The starting design is a nanobody directed at a bacterial RidA family protein. Nothing here is measured in the laboratory: both the structures and the effects on binding are computed.

Target sequence: MSQAVRIGRQVYLSGQVALDERGEKVGPGDAEAQVRQIFRNIERLLEQAGAGLEDVALLTCYLTDAAHFPAYSAVKKEIFPGEAPAGTTVIVAGLLDPHFLLEVEVVASLD

Starting nanobody: QVQLQESGGGLVQAGGSLRLSCAASGNISSLYAMGWYRQAPGKEREFVAAINRGGGTAYADSVKGRFTISRDNAKNTVYLQMNSLKPEDTAVYYCASVLHGYWGQGTQVTVSS

Residues are numbered sequentially along each chain, not by an antibody scheme. The nanobody sits on a largely helical patch of the target and the loop beside it. In CDR3, V98 makes a backbone hydrogen bond to target R36, L99 lies against target F39 and I79, and H100 hydrogen-bonds to target E43. Y32 in CDR1 covers target L53, E54 and I79.

CDR2 reaches the target's stretch from K77 to P81, and its R53 forms a salt bridge with target E54. The framework takes part too, with Y37 and F47 meeting target E78. Each round mutates the best design so far, called the reference, and is compared with it.

## Round 1: A58S+Y59N+L99Y

In CDR2, A58 rests on target K77 and P81, and Y59 makes a backbone hydrogen bond to K77. In CDR3, L99 contacts target F39 and I79 and hydrogen-bonds through the backbone to R40. With all three replaced, the modelled interface deteriorates sharply, and the starting design remains the reference.

Y99 keeps the leucine's contacts, extends to target R36 and L53, and hydrogen-bonds to E43. However, S58 and N59 both lose K77, and the binder's H100 no longer lies against target R40. The tyrosine may be too bulky for its site, though the mutations cannot be judged separately. A residue that touches more of the target does not guarantee a better design.

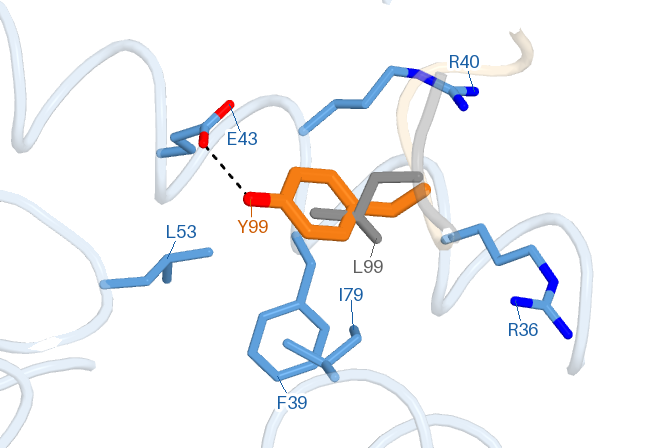
L99Y is shown with target R36, F39, R40, E43, L53 and I79, with the old side chain in gray, the new one in orange and target residues in blue. These views use one predicted model apiece and draw its polar contacts as dashes; the text counts only contacts that most of the models share.

## Round 2: A50F+N52E+R53Y

These mutations all fall in CDR2. A50 sits against target E78, N52 hydrogen-bonds to the backbone of target I79 and touches P81, and R53 pairs with target E54. The variant comes out far behind in the prediction and is dropped.

It has no reliable placement on the target, so its contacts cannot be read. Chemically, the combination removes a salt bridge, puts a large ring where a methyl group fitted, and adds a negative charge near an acidic surface. Any of these could contribute.

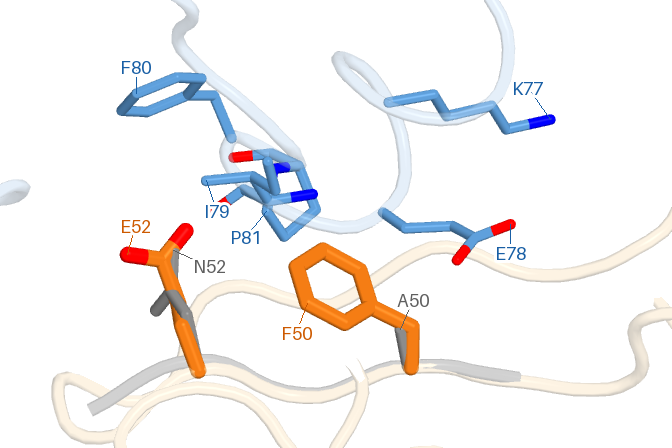
N52E and A50F are shown near target K77, E78, I79, F80 and P81, with the variant laid onto the earlier design's pose.

## Round 3: Y32F

The binder's Y32 lies across target L53, E54 and I79, and phenylalanine removes only its hydroxyl. Predicted binding is essentially unchanged, so the reference keeps tyrosine.

F32 holds the same contacts and also reaches target F80. The ring appears to do the useful work here, with little need for the hydroxyl.

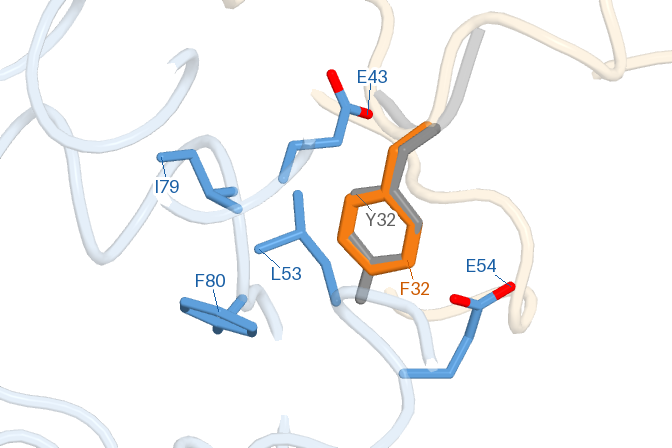
Y32F is shown among target E43, L53, E54, I79 and F80.

## Round 4: N52D+Y59A+L99I

N52 brings its hydrogen bond to the target I79 backbone and its contact with P81, Y59 its backbone bond to target K77, and L99 its hold on target F39, R40 and I79. Together, the mutations are predicted to boost binding. This variant becomes the reference, and all three are carried forward.

D52 keeps P81 but loses the hydrogen bond, and neither A59 nor A58 holds on to K77. I99 retains the backbone bond while adding packing against target R40 and E43. Elsewhere, binder Y32 gains target F80, A33 gains I79, and A50 gains P81.

The nanobody seems to settle more closely around the target's I79 to P81 segment, which may outweigh the lost hydrogen bonds. No single mutation can take the credit. The loss of K77, seen also in round 1, is evidently tolerable.

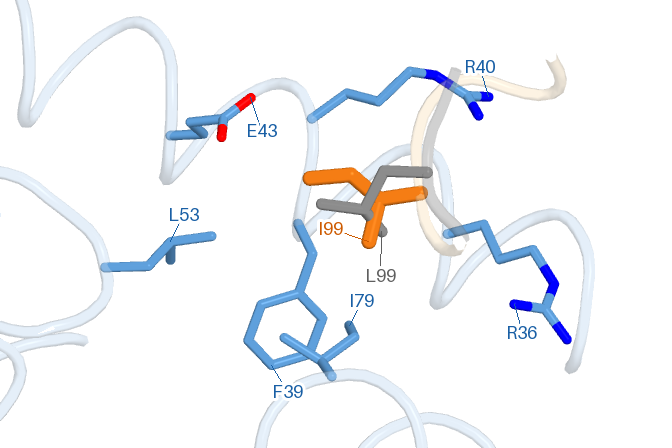
L99I is shown with target R36, F39, R40, E43, L53 and I79.

## Round 5: Y32E

In the new reference, Y32 covers target L53, E54, I79 and F80. Replacing it with glutamate is predicted to diminish binding greatly, and tyrosine stays.

E32 makes no consistent contact with the target. The likely cost is twofold: a mostly hydrophobic patch loses its aromatic cover, and a carboxylate is a poor neighbour for target E43 and E54.

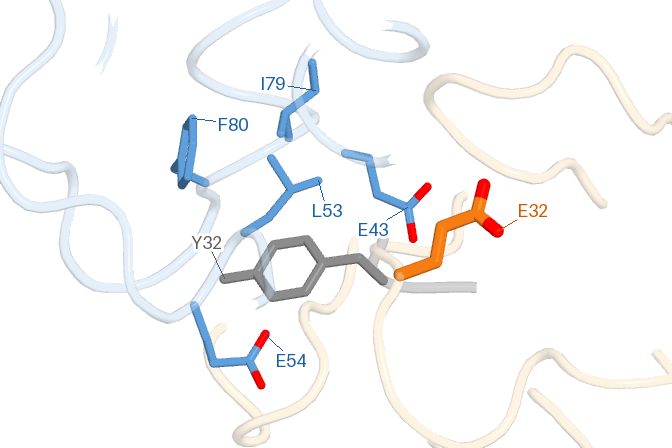
Y32E is shown with target E43, L53, E54, I79 and F80.

## Round 6: S30I+G56K+I99L

S30 in CDR1 only grazes target E43, and G56 in CDR2 just brushes target P81 and G82. I99 is well engaged with target F39, R40, E43 and I79. The modelled interface deteriorates, and none of the mutations is kept.

I30 finds no lasting partner, K56 leans on P81, and L99 gives up the packing on R40 and E43 while keeping its backbone bond. The contacts that binder Y32, A33 and A50 gained in round 4 also disappear. That suggests a looser overall fit, but this round cannot show which mutation causes it.

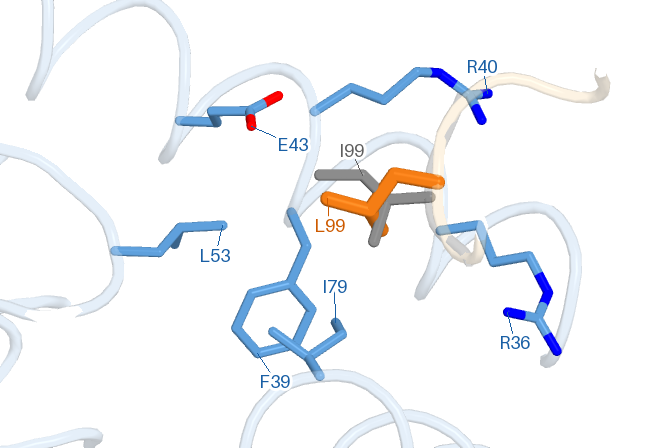
I99L is shown with target R36, F39, R40, E43, L53 and I79.

## Round 7: S30T

Threonine adds a methyl group to S30, which sits at the rim, only just in reach of target E43. The prediction puts the variant level with the reference, which is retained.

T30 has no stable contact with the target. A conservative change at such a peripheral position probably has little to gain or disturb.

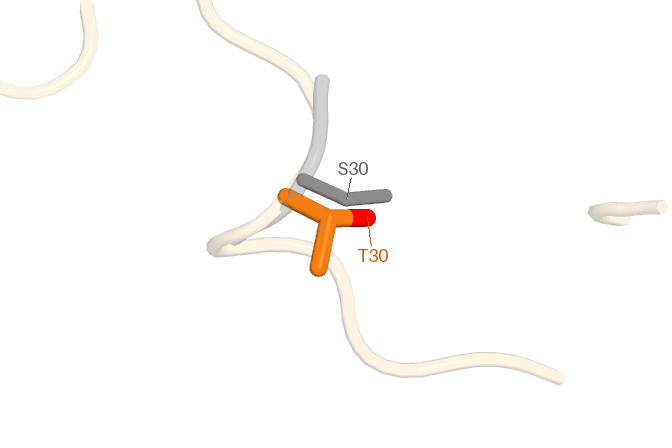
S30T is shown with no target residue close enough to be drawn.

## Round 8: G56W

G56 has only marginal contact with target P81 and G82, and this mutation puts the largest side chain in place of the smallest. The result falls far behind in the prediction, so glycine stays.

W56 does pack against both residues, but binder A50 loses its contact with P81. A side chain here may push CDR2 out of position, or the loop may need the backbone freedom of glycine. Either reading fits round 6, where lysine at 56 accompanies the same lost contact.

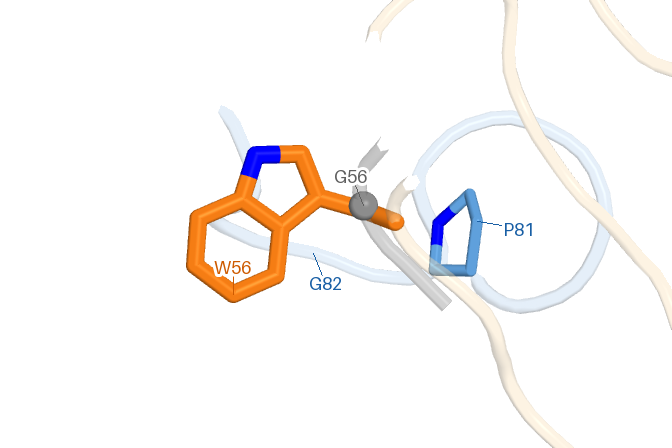
G56W is shown beside target P81 and G82.

## Round 9: A33T

A33 in CDR1 rests its methyl group on target I79. Threonine in its place is predicted to diminish binding and is not adopted.

T33 keeps I79, adds a hydrogen bond to its backbone and reaches target P81, while binder I99 loses target E43. The local gains do not explain the outcome. Possibly the branched side chain shifts the fit, or the new bond fails to repay the cost of burying a hydroxyl.

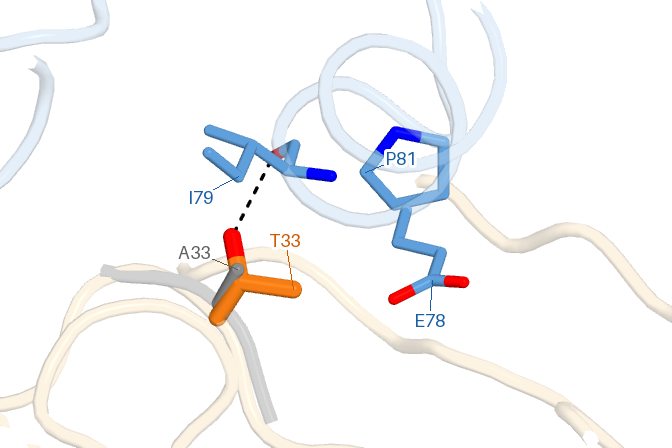
A33T is shown with target E78, I79 and P81.

## Round 10: T57W

T57 in CDR2 lies at the edge of the interface, making only faint contact with target P81 and G82. With tryptophan here, the modelled interface improves. T57W joins N52D+Y59A+L99I in the new reference.

W57 is just as lightly engaged with those residues, so the contacts do not account for the gain. An effect on the shape of CDR2 is conceivable. The contrast with G56W shows that neighbouring positions can respond very differently to the same side chain.

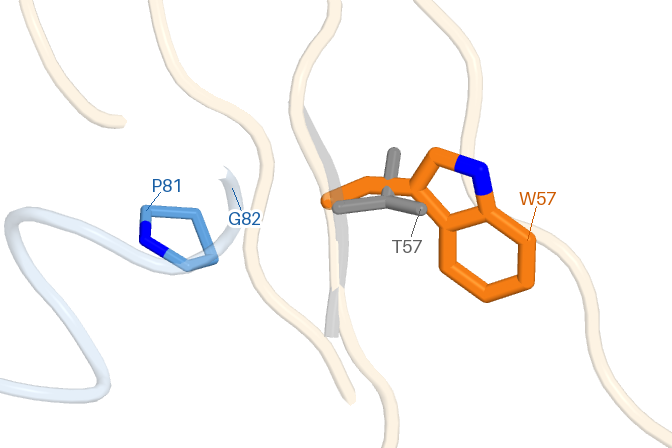
T57W is shown near target P81 and G82.

## Round 11: I99L

I99 packs against target F39, R40, E43 and I79, and this time it returns to leucine alone. Predicted binding hardly moves, and the reference keeps isoleucine.

L99 retains F39, I79 and the backbone bond to R40, which seem to be the contacts that matter. This suggests that the outcomes of rounds 4 and 6 owe more to the accompanying mutations than to position 99, although the background now includes W57.

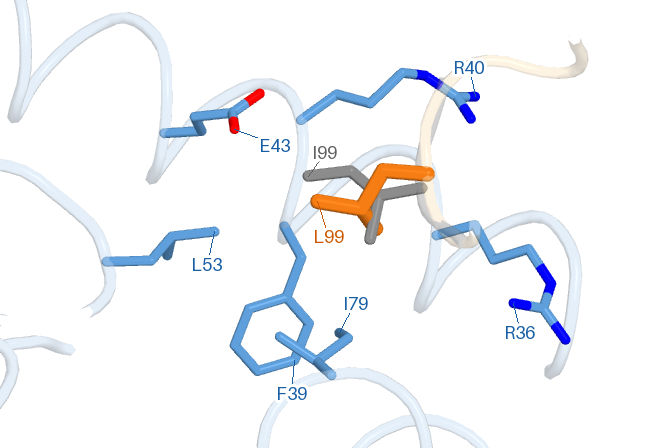
I99L is shown among target R36, F39, R40, E43, L53 and I79.

## Round 12: Y32W

Tryptophan enlarges the ring that Y32 lays over target L53, E54, I79 and F80. The variant comes out neither ahead nor behind in the prediction, and tyrosine remains.

W32 keeps all these contacts and adds a hydrogen bond to the I79 backbone. The site appears to accept different aromatic rings, and the extra bond brings no evident benefit.

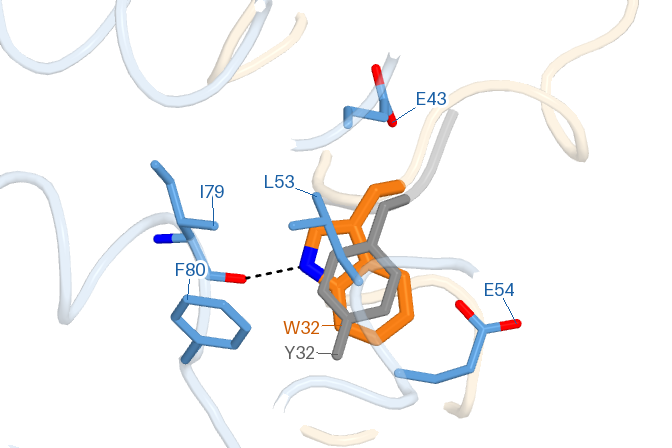
Y32W is shown with target E43, L53, E54, I79 and F80.

## Round 13: A58I

A58 in CDR2 touches target P81. When it becomes isoleucine, the modelled interface deteriorates, leaving the reference as it is.

I58 still contacts P81 and gains no other partner, so the contacts offer no clear cause. The added branched bulk may simply be awkward to accommodate next to the target's loop.

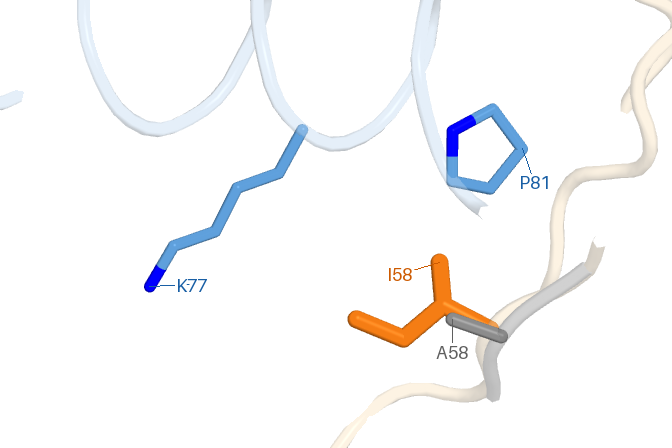
A58I is shown with target K77 and P81.

## Round 14: Y32V

Valine offers a small hydrophobic side chain where Y32 spans target L53, E54, I79 and F80. A large loss of binding is predicted, and the mutation is discarded.

V32 only skims target E43, L53 and E54, and no longer reaches I79 or F80. Hydrophobicity alone is apparently insufficient. The position seems to need the reach and broad face of a ring.

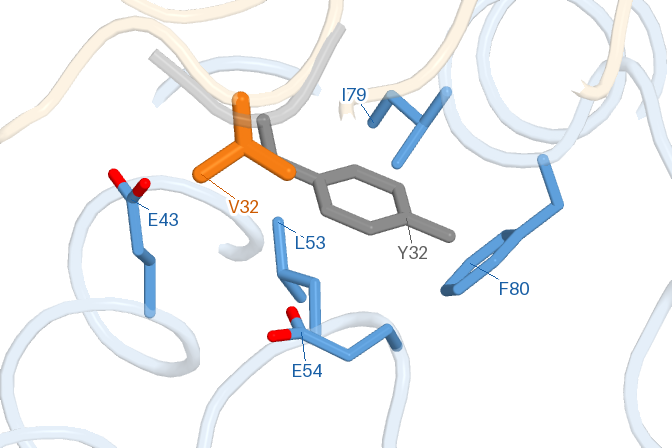
Y32V is shown with target E43, L53, E54, I79 and F80.

## Round 15: Y32E

Glutamate again replaces the Y32 ring on target L53, E54, I79 and F80, now in the reference carrying W57. The modelled interface deteriorates severely, so tyrosine is kept.

Here E32 touches L53 but places its charge close to target E43 and E54, and binder R53 loses its salt bridge to E54. The details differ from round 5, but both results are consistent with lost aromatic packing compounded by charge repulsion.

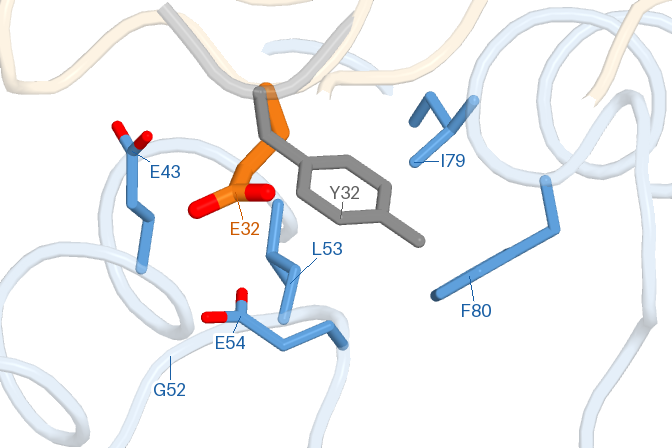
Y32E is shown near target E43, G52, L53, E54, I79 and F80.

## Round 16: Y32R+I51T+D52N

Y32 covers target L53, E54, I79 and F80. In CDR2, I51 is only marginally in contact with target P81, while D52 packs against it. The combination ends up far behind in the prediction, and the reference stands.

No dependable pose emerges, so there are no new contacts to interpret. Arginine might seem suited to the nearby target glutamates, but it removes the ring, as the other poorly tolerated mutations at 32 do. I51T could also unsettle the base of CDR2, and the effects cannot be separated.

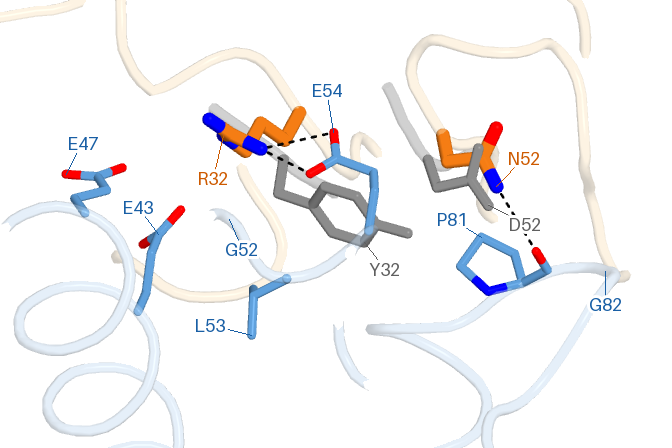
Y32R and D52N are shown with target E43, E47, G52, L53, E54, P81 and G82.

## What the predictions favor

The best design is the round 10 reference, N52D+T57W+Y59A+L99I. It comes out ahead of the start in the prediction, with a confidently modelled interface.

Final nanobody: QVQLQESGGGLVQAGGSLRLSCAASGNISSLYAMGWYRQAPGKEREFVAAIDRGGGWAAADSVKGRFTISRDNAKNTVYLQMNSLKPEDTAVYYCASVIHGYWGQGTQVTVSS

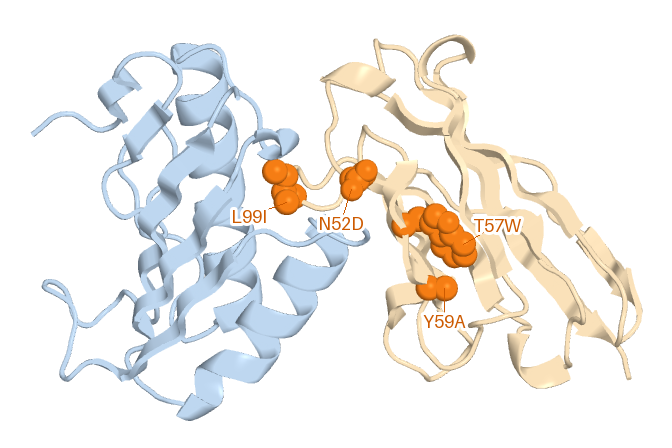
The whole final complex is shown with the target in pale blue, the binder in pale orange and the side chains that differ from the start as orange spheres.

The clearest preference is for an aromatic residue at binder position 32, over target L53, E54, I79 and F80. Tyrosine, phenylalanine and tryptophan serve about equally. At 99, isoleucine or leucine suits target F39 and I79, with a backbone hydrogen bond to R40.

Around these positions, the modelled interface keeps the R53 salt bridge to target E54, Y37 and F47 against target E78, the V98 backbone bond to target R36, and the H100 hydrogen bond to target E43. None of these is tested alone, so preserving them is the cautious choice.

Near target I79 and P81, the predictions favor small binder residues: alanine at 33 and 58, glycine at 56 and, less certainly, alanine at 50. They also favor W57, for unclear reasons, and D52 with A59 as part of a combination. Avoid a small or acidic residue at 32 and added bulk at 33, 56 or 58, even where that bulk offers a new contact or hydrogen bond.